# Fitting a nanobody to an aromatic patch with acidic edges

How does a binder cover exposed aromatic rings while accommodating the charged groups beside them? Rings reward burial, whereas carboxylates give up their water reluctantly. That was the problem posed by this site on a bacterial plasmid pRiA4b ORF-3 family protein. Every structure here was predicted, and every change in binding was computed rather than measured.

The target sequence was: MNNYLYQLKITLLKSKPPIWRRFTVPSTFTLDNLHDVVQIVMGWTDSHLHEFIIDAEHYTNDPEGYGDGLPSNKYRLNRLIFQEGQTFSYIYDFGDYWVHKIVVEKILPVDSTTEEGKEVTCITGKRASPPEDVGGIYGYMEFCEAIKDSEHKEHDSYVEWVGEDFDPNEFDIDYINIELDEYMSKSPNKR

The starting nanobody, 118 residues long, was: QVQLQESGGGLVQPGGSLRLSCAASGSTSVPYRMGWYRQVPGKERELVATITSSGKTYFADSARGRFTISRGNAKNTVYLQMNNLKPEDTAVYYCWSFLDISDPLTTWGQGTQVTVSS

Co-folded model of the target and the binder:
Amino acid sequence: MNNYLYQLKITLLKSKPPIWRRFTVPSTFTLDNLHDVVQIVMGWTDSHLHEFIIDAEHYTNDPEGYGDGLPSNKYRLNRLIFQEGQTFSYIYDFGDYWVHKIVVEKILPVDSTTEEGKEVTCITGKRASPPEDVGGIYGYMEFCEAIKDSEHKEHDSYVEWVGEDFDPNEFDIDYINIELDEYMSKSPNKR
Amino acid sequence: QVQLQESGGGLVQPGGSLRLSCAASGSTSVPYRMGWYRQVPGKERELVATITSSGKTYFADSARGRFTISRGNAKNTVYLQMNNLKPEDTAVYYCWSFLDISDPLTTWGQGTQVTVSS
Repeated sequence: MNNYLYQLKITLLKSKPPIWRRFTVPSTFTLDNLHDVVQIVMGWTDSHLHEFIIDAEHYTNDPEGYGDGLPSNKYRLNRLIFQEGQTFSYIYDFGDYWVHKIVVEKILPVDSTTEEGKEVTCITGKRASPPEDVGGIYGYMEFCEAIKDSEHKEHDSYVEWVGEDFDPNEFDIDYINIELDEYMSKSPNKR
Repeated sequence: QVQLQESGGGLVQPGGSLRLSCAASGSTSVPYRMGWYRQVPGKERELVATITSSGKTYFADSARGRFTISRGNAKNTVYLQMNNLKPEDTAVYYCWSFLDISDPLTTWGQGTQVTVSS
């Protein structure tokens, strides 16, 4: 069986302007490994449940919750991804319900890594991910309106809640790739 | 704009049962997924159960085997049947809905108190 490198683009659904990341992963990653990479490239804390929806099947870190759910740590990408242009969904946080579209942009030989021989790399992206627990994509839109207008009635409350200067346009690719390198050095999927 | 109204909370003894109801209004579209969260003061909201418009259910570990979830015929109402209630189930229960992928609106109800004590 040939091993590949998948170039994926993940986009947060209905984000305007679009919030997205382009990155690579080995075809031998499990969906749970892909979840870990998505959390890193989005800058989230992995504090909520997730699921992937691929061909109407639900893969999750809590498969018993569905009764017929599939465990995300038992399915490798090379059993699920077959062609460029294939799409599937990733949902993080079953309350805020962050829906993402993942597109398989390229399927590459594993030897085609271009930067320091790395298999897991963020190539580019745009915009900051919404803060956790802000209330889904519509809650985020409201948050952004409030933050940018010091006369907004919720301005002070949102600034205090987020606890720091939040820039909706922030995208720190160097920091993301440091975190991906750290992830790979600690416990990459060996099987 | 979707609005959610809960009912059915109250006081019950350990081992007892309650049925929570929630009705969605204010939209011509039936929410794709509806469900229930609960919150103990000072703690984060905790997922209890969800159900899709096609009847696919999800249960958090704490609810499996004791709770069931269903939707009314028009699919704009969700019910949580809670059996064999324990003091640990005491919380404010919030109805929750997700409208659909093309309009990913999430909405929360005002909450209904459930208290389990002797």

Numbering runs sequentially along each chain and follows no antibody scheme. At the center of the site lay target Phe94, Gly95 and Tyr97. The nanobody's second binding loop, CDR2, faced an acidic stretch containing target Asp62 and Asp68, while its CDR3 reached target Leu13, Lys14 and Tyr138. Each variant was made from the best design so far, the current lead, and compared with it.

## CDR3 and the hydrophobic surface

Taken together, Phe98Leu and Leu105Ile in CDR3 appeared to favor binding in the model. Binder Phe98 had rested against target Tyr97 and Val99, and the smaller leucine kept only Tyr97. Isoleucine met target Tyr138 just as leucine had. Farther away, binder Arg64 gained a salt bridge to target Glu64. The contacts offered no clear explanation, and neither substitution could be credited alone. Both were carried forward.

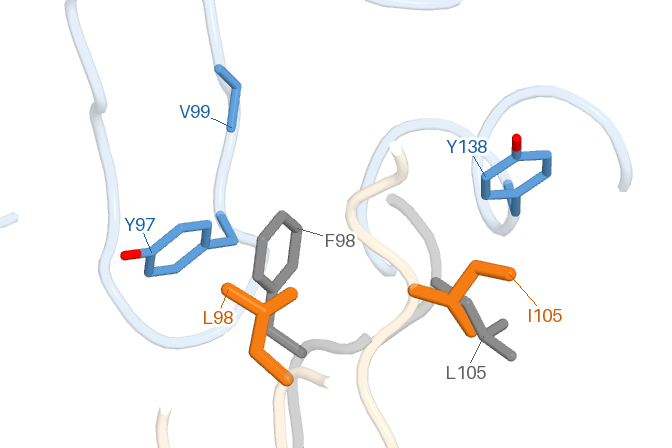
Phe98Leu and Leu105Ile are shown with old side chains in gray, new ones in orange, and target Tyr97, Val99 and Tyr138 in blue. Each close-up shows one of several predicted models, with close polar atoms joined by dashes; some don't hold up in repeat predictions, and the text doesn't count them.

With Pro104Val, also in CDR3, the predicted interface was much worse than the current lead's. Proline had touched target Val99, and valine added target Lys14 and Ile137, but neighboring binder Asp103 lost its hydrogen bond to target Tyr138. Proline restricts the backbone, so the loop's shape may have mattered more than extra contact.

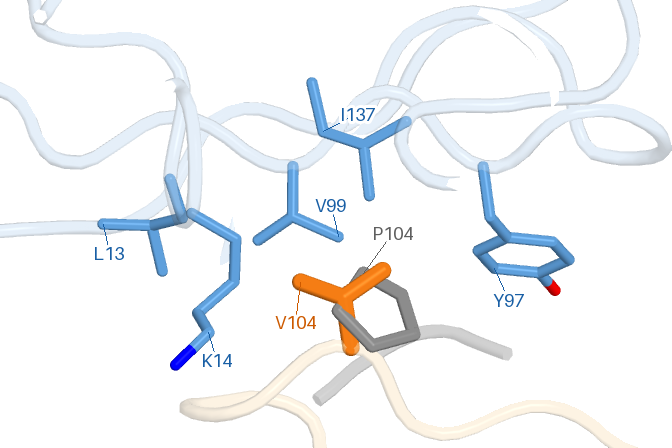
Pro104Val is shown with target Leu13, Lys14, Tyr97, Val99 and Ile137.

## The acidic loop and the aromatic center

Under Lys56Ile in CDR2 and Thr106Gln in CDR3, predicted binding was severely impaired. The lysine had leaned on target Tyr66 and formed a salt bridge with target Asp68, while the threonine only grazed target Gly95 and Tyr97. Isoleucine could not supply that charge, but the variant yielded no reliable complex, so the cause remained open.

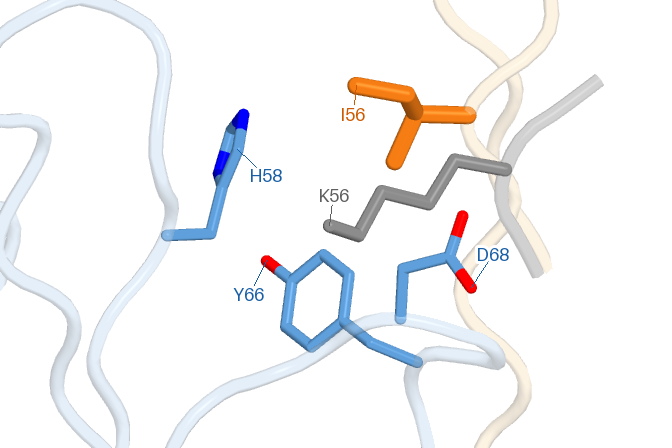
Lys56Ile is shown with target His58, Tyr66 and Asp68.

Arg33Asn, Tyr58Val, Leu98Val and Ile101Glu, set together against the current lead, left a large predicted advantage with the lead. Binder Arg33, in CDR1, had hydrogen-bonded to target Tyr97, against which binder Leu98 and Ile101 also lay. Binder Tyr58, in CDR2, had engaged the acidic loop. The variant could not be placed with confidence. Disturbing several partners of one ring may have been costly, though no substitution was isolated.

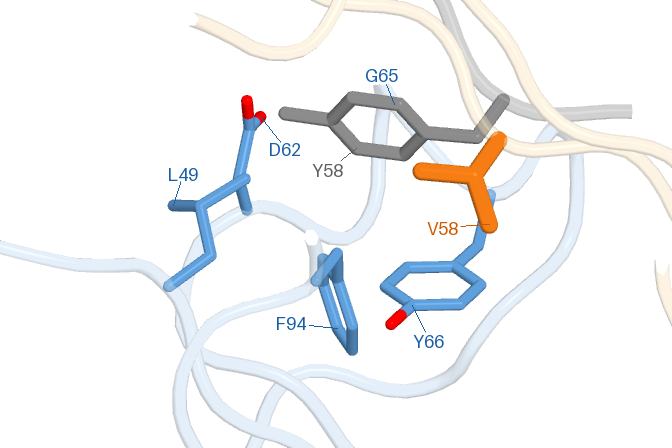
Tyr58Val is shown with target Leu49, Asp62, Gly65, Tyr66 and Phe94.

Against the current lead, Thr106Gly in CDR3 was predicted to lose heavily on binding. The threonine's faint contact with target Gly95 and Tyr97 hardly explained why no dependable binding arrangement emerged. Perhaps its branched side chain had steadied a backbone that glycine left too flexible.

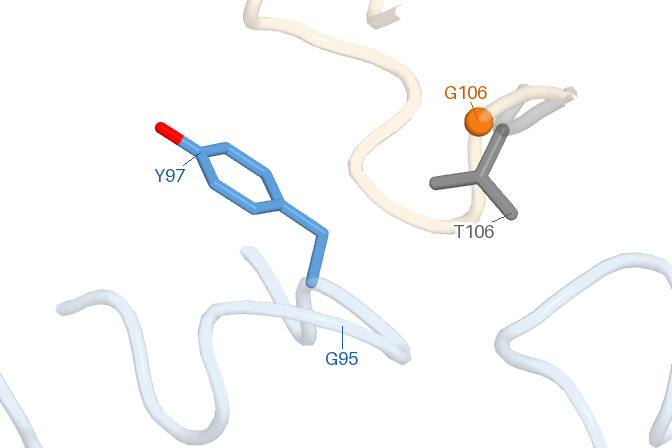
Thr106Gly is laid onto the earlier design's pose, beside target Gly95 and Tyr97.

On its own, Tyr58Gly in CDR2 appeared to disfavor binding in the model. The tyrosine had covered target Leu49, Asp62, Gly65 and Tyr66, with a hydrogen bond to Asp62. Glycine merely brushed target Gly67, and binder Phe59 lost its backbone hydrogen bond to target Gly65. Removing the side chain probably left useful surface uncovered.

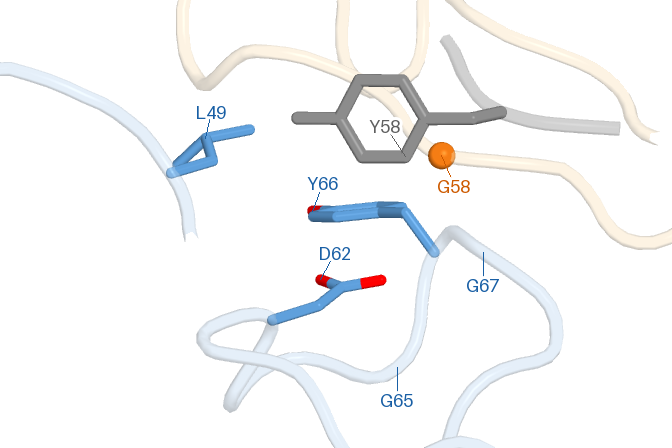
Tyr58Gly is shown with target Leu49, Asp62, Gly65, Tyr66 and Gly67.

For Arg33Met in CDR1 with Ser102Tyr in CDR3, the computed interface was worse than the current lead's. Methionine lay against target Tyr97 but could not reproduce arginine's hydrogen bond. Tyrosine, like serine, only skimmed target Leu13 and Lys14. Binder Lys56 also lost its salt bridge to target Asp68. The missing polar interactions were a plausible cause, but the two substitutions could not be separated.

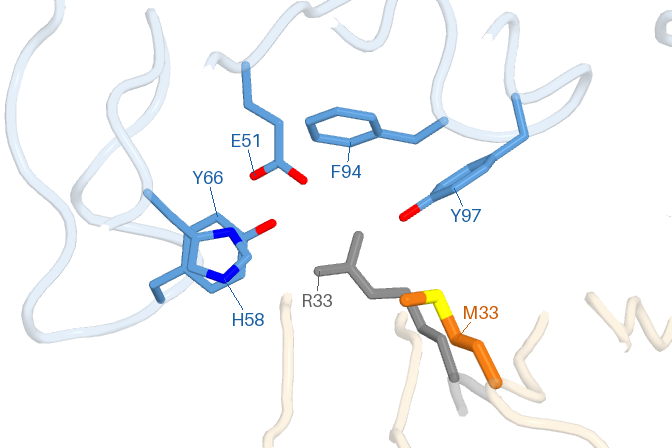
Arg33Met is shown with target Glu51, His58, Tyr66, Phe94 and Tyr97.

Under Thr52Val and Lys56Val in CDR2, with Ser102Trp and Ile105Glu in CDR3, predicted binding improved. Binder Val56 traded lysine's salt bridge and its contact with target Tyr66 for packing against target His58 and Asp68. Binder Val52 grazed that same histidine, where threonine had made no steady contact. The tryptophan touched the target only lightly, and the glutamate kept isoleucine's contact with target Tyr138.

Elsewhere, binder Arg33 settled against target Phe94 and Tyr97, and binder Tyr58 let go of target Asp62. Better coverage of the central rings may have outweighed the lost polar contacts, though no single substitution could claim the gain. All four entered the current lead.

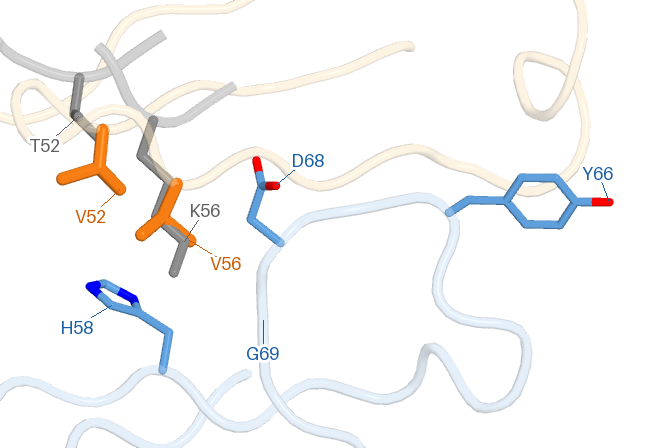
Lys56Val and Thr52Val are shown with target His58, Tyr66, Asp68 and Gly69.

## CDR1 and CDR3 around target Tyr97 and Tyr138

Tyr32Thr in CDR1, compared with the current lead, gave the lead a large predicted advantage. The tyrosine had lightly touched target Ile53, His58 and Tyr97, whereas threonine found no steady partner. Binder Thr57 and Arg64 also lost hydrogen bonds to the target backbone, suggesting that the ring had helped to position other parts of the nanobody.

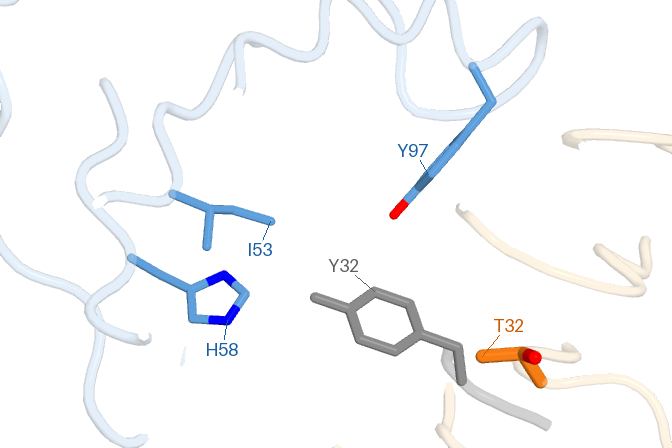
Tyr32Thr is shown with target Ile53, His58 and Tyr97.

Against the current lead, the CDR3 pair Leu98Ile and Trp102Tyr was expected to lose on binding by a wide margin. Isoleucine still met target Tyr97, and tyrosine sat more firmly on target Leu13 than tryptophan had. Elsewhere, binder Leu47 lost target Phe94, and binder Tyr58 exchanged target Leu49 for Glu51. The local contacts did not account for so large a decline.

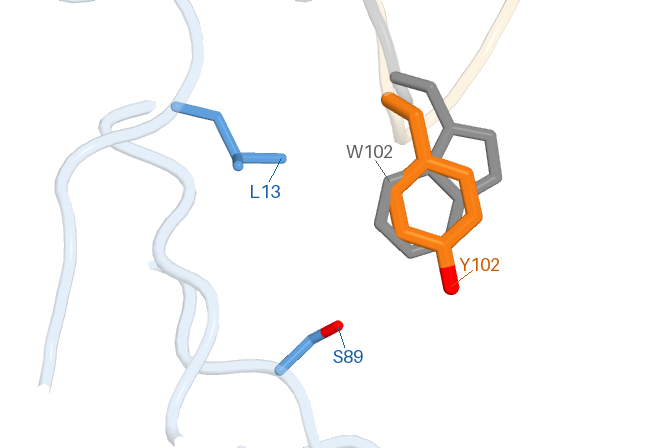
Trp102Tyr is shown with target Leu13 and Ser89.

Taken alone, Leu98Tyr appeared to disfavor binding strongly in the model. Leucine had rested on target Tyr97, and with tyrosine no trustworthy complex was obtained. Phenylalanine had fitted here in the starting design, so a ring alone was an incomplete explanation. The added hydroxyl, or the loop's altered surroundings, may have made the difference.

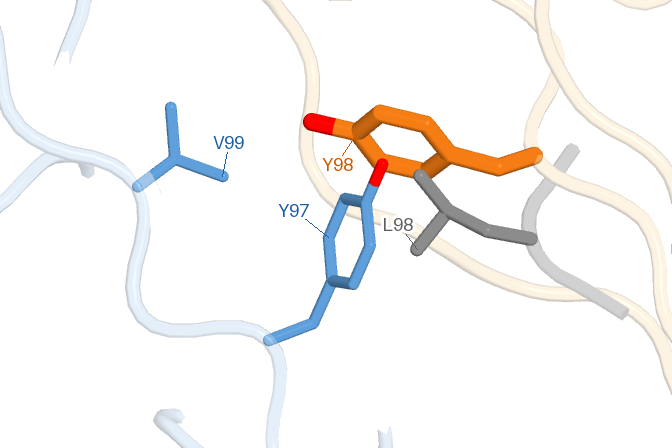
Leu98Tyr is shown with target Tyr97 and Val99.

With Asp103Glu in CDR3, the predicted interface was far poorer than the current lead's. Both acids formed a salt bridge with target Lys14 and a hydrogen bond with target Tyr138, but only aspartate also packed against that tyrosine. One extra methylene apparently preserved the polar pairing while spoiling the close fit.

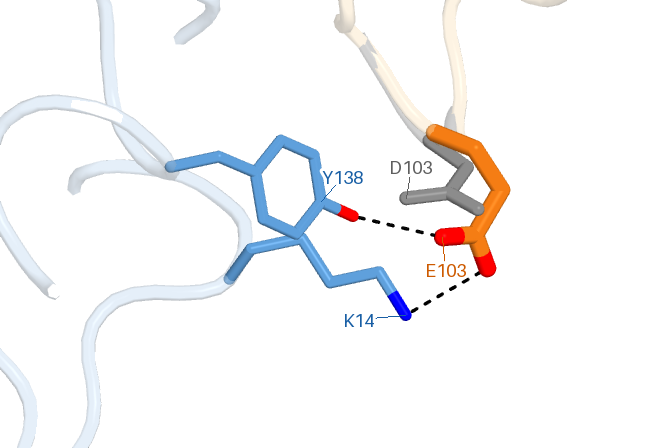
Asp103Glu is shown with target Lys14 and Tyr138.

## CDR2 between target Phe94 and Asp68

Under Tyr58Leu, modelled binding to the target improved. By now the binder's tyrosine lay against target Leu49, Thr60 and Phe94, without its original hydrogen bond. Leucine kept the contacts with Thr60 and Phe94. Read alongside the earlier glycine, this suggested that the position needed hydrophobic bulk but, in this setting, had little use for a hydroxyl. Leu58 became part of the current lead.

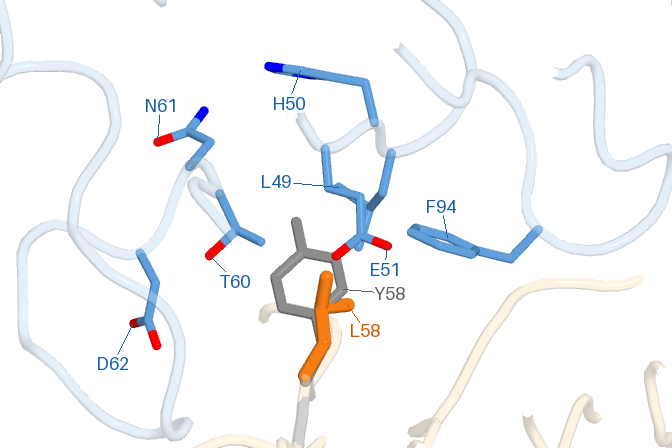
Tyr58Leu is shown with target residues including Leu49, Thr60, Asp62 and Phe94.

When Gly55Tyr in CDR2 was weighed against the current lead, the predicted advantage went heavily to the lead. Tyrosine, like glycine, scarcely reached target Asp68. Meanwhile, binder Val56 lost that aspartate and binder Thr50 lost target Phe94. The side chain seemed to disturb the loop without finding a partner of its own.

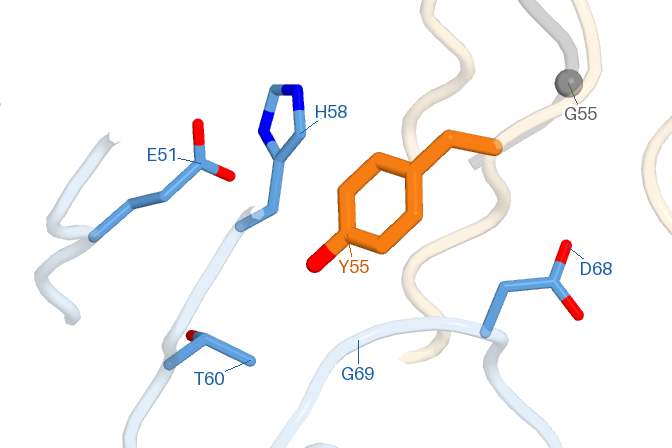
Gly55Tyr is shown with target Glu51, His58, Thr60, Asp68 and Gly69.

Against the current lead, Gly55Arg was predicted to lose badly on binding. Arginine packed against target Asp68 and made a backbone hydrogen bond with it, but no salt bridge. In exchange, binder Val56 lost its packing and binder Thr57 a backbone hydrogen bond with that residue. Both replacements thus pointed to a turn that relied on glycine's small size or backbone freedom.

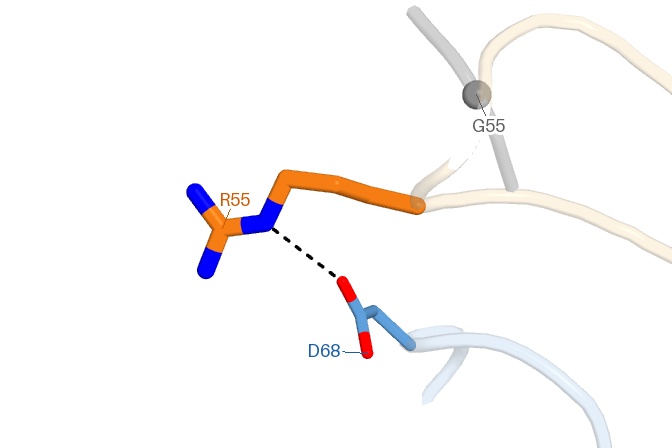
Gly55Arg is shown beside target Asp68, with the old binder laid onto the new pose.

## The central rings and their flanks

By itself, Pro104Asn in CDR3 appeared to disfavor binding sharply in the model. In the current lead, proline nestled among target Leu13, Tyr97 and Val99. Asparagine instead touched target Ile137 and hydrogen-bonded to the backbone of target Tyr97, while binder Arg33 lost its hold on that tyrosine. As with valine, new contacts apparently could not replace proline's shape and rigidity.

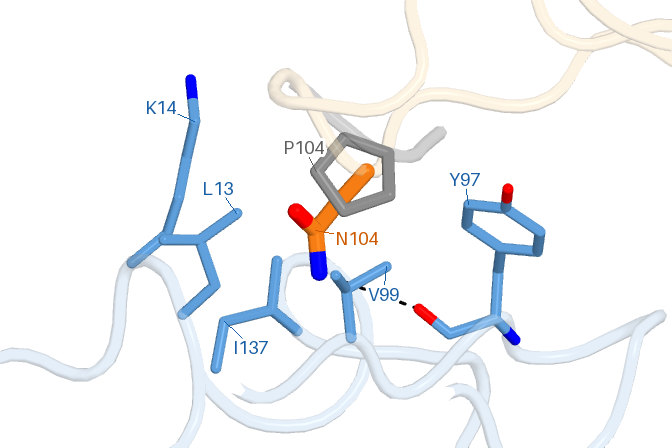
Pro104Asn is shown with target Leu13, Lys14, Tyr97, Val99 and Ile137.

For Val52Glu, Thr57His and Phe59Tyr in CDR2, with Trp96Tyr in CDR3, the computed interface was much worse than the current lead's. Binder Thr57 had hydrogen-bonded to target Asp68 through both backbone and side chain. Binder Phe59 had covered target Tyr66 and Gly67, and binder Trp96 had covered target Phe94 and Tyr97. No credible complex remained to inspect. Disrupting those contacts could have contributed, as could placing glutamate near an acidic surface, where valine had grazed target His58.

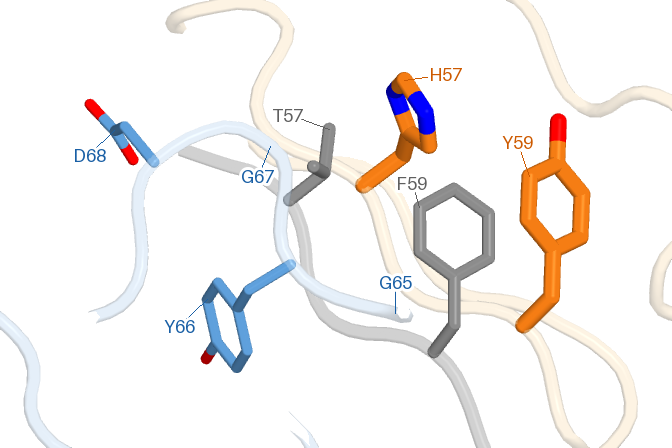
Thr57His and Phe59Tyr are shown with target Gly65, Tyr66, Gly67 and Asp68.

Under Tyr32Phe in CDR1, with Ile101Val, Trp102Phe and Thr106Gly in CDR3, predicted binding was greatly impaired. The phenylalanines made firmer contacts, binder Phe32 with target Ile53 and His58, and binder Phe102 with target Leu13. However, valine loosened the contact with target Val99, and glycine gave up threonine's packing on target Tyr97 and its hydrogen bond to target Gly95. Binder Tyr37 lost that glycine too. Thr106Gly was a reasonable suspect, having fared poorly alone in an earlier lead, but its share here was unknown.

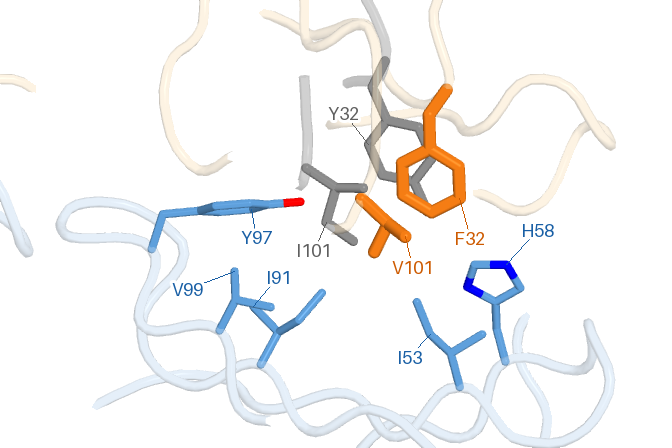
Ile101Val and Tyr32Phe are shown with target Ile53, His58, Ile91, Tyr97 and Val99.

## The whole interface

The best design overall was the lead established by Tyr58Leu. Relative to the start, it carried Thr52Val, Lys56Val, Tyr58Leu, Phe98Leu, Ser102Trp and Leu105Glu. Its interface was modelled with confidence, and its predicted binding was far better than the starting nanobody's.

Its sequence was: QVQLQESGGGLVQPGGSLRLSCAASGSTSVPYRMGWYRQVPGKERELVATIVSSGVTLFADSARGRFTISRGNAKNTVYLQMNNLKPEDTAVYYCWSLLDIWDPETTWGQGTQVTVSS

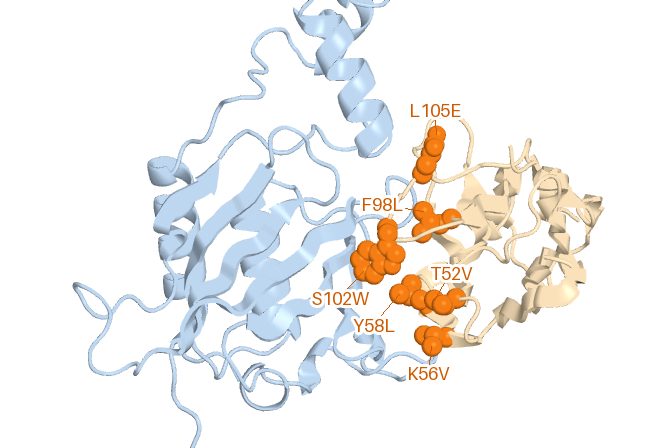
The final complex is shown with the target in pale blue, the binder in pale orange, and side chains that differ from the start as orange spheres.

What, then, did this target want? The predictions favored close coverage of target Phe94, Gly95 and Tyr97, with hydrophobic packing from binder Leu47, Leu58, Trp96 and Leu98, and hydrogen bonds from binder Arg33, Tyr37 and Thr106. At the acidic loop, they favored a compact binder sequence of Gly55, Val56 and Thr57, which held target Asp68 without a salt bridge. On the other flank, they favored a short acid at binder position 103 for target Lys14 and Tyr138, followed by proline at 104. Some of these preferences rested only on contacts or grouped substitutions.

Among single changes to the binder, the predictions argued against bulky side chains at 55, glycine at 58 or 106, threonine in place of the ring at 32, tyrosine at 98, a longer acid at 103, and valine or asparagine at 104. Above all, they favored keeping the residues that seemed to shape the loops, even when a replacement offered new contacts.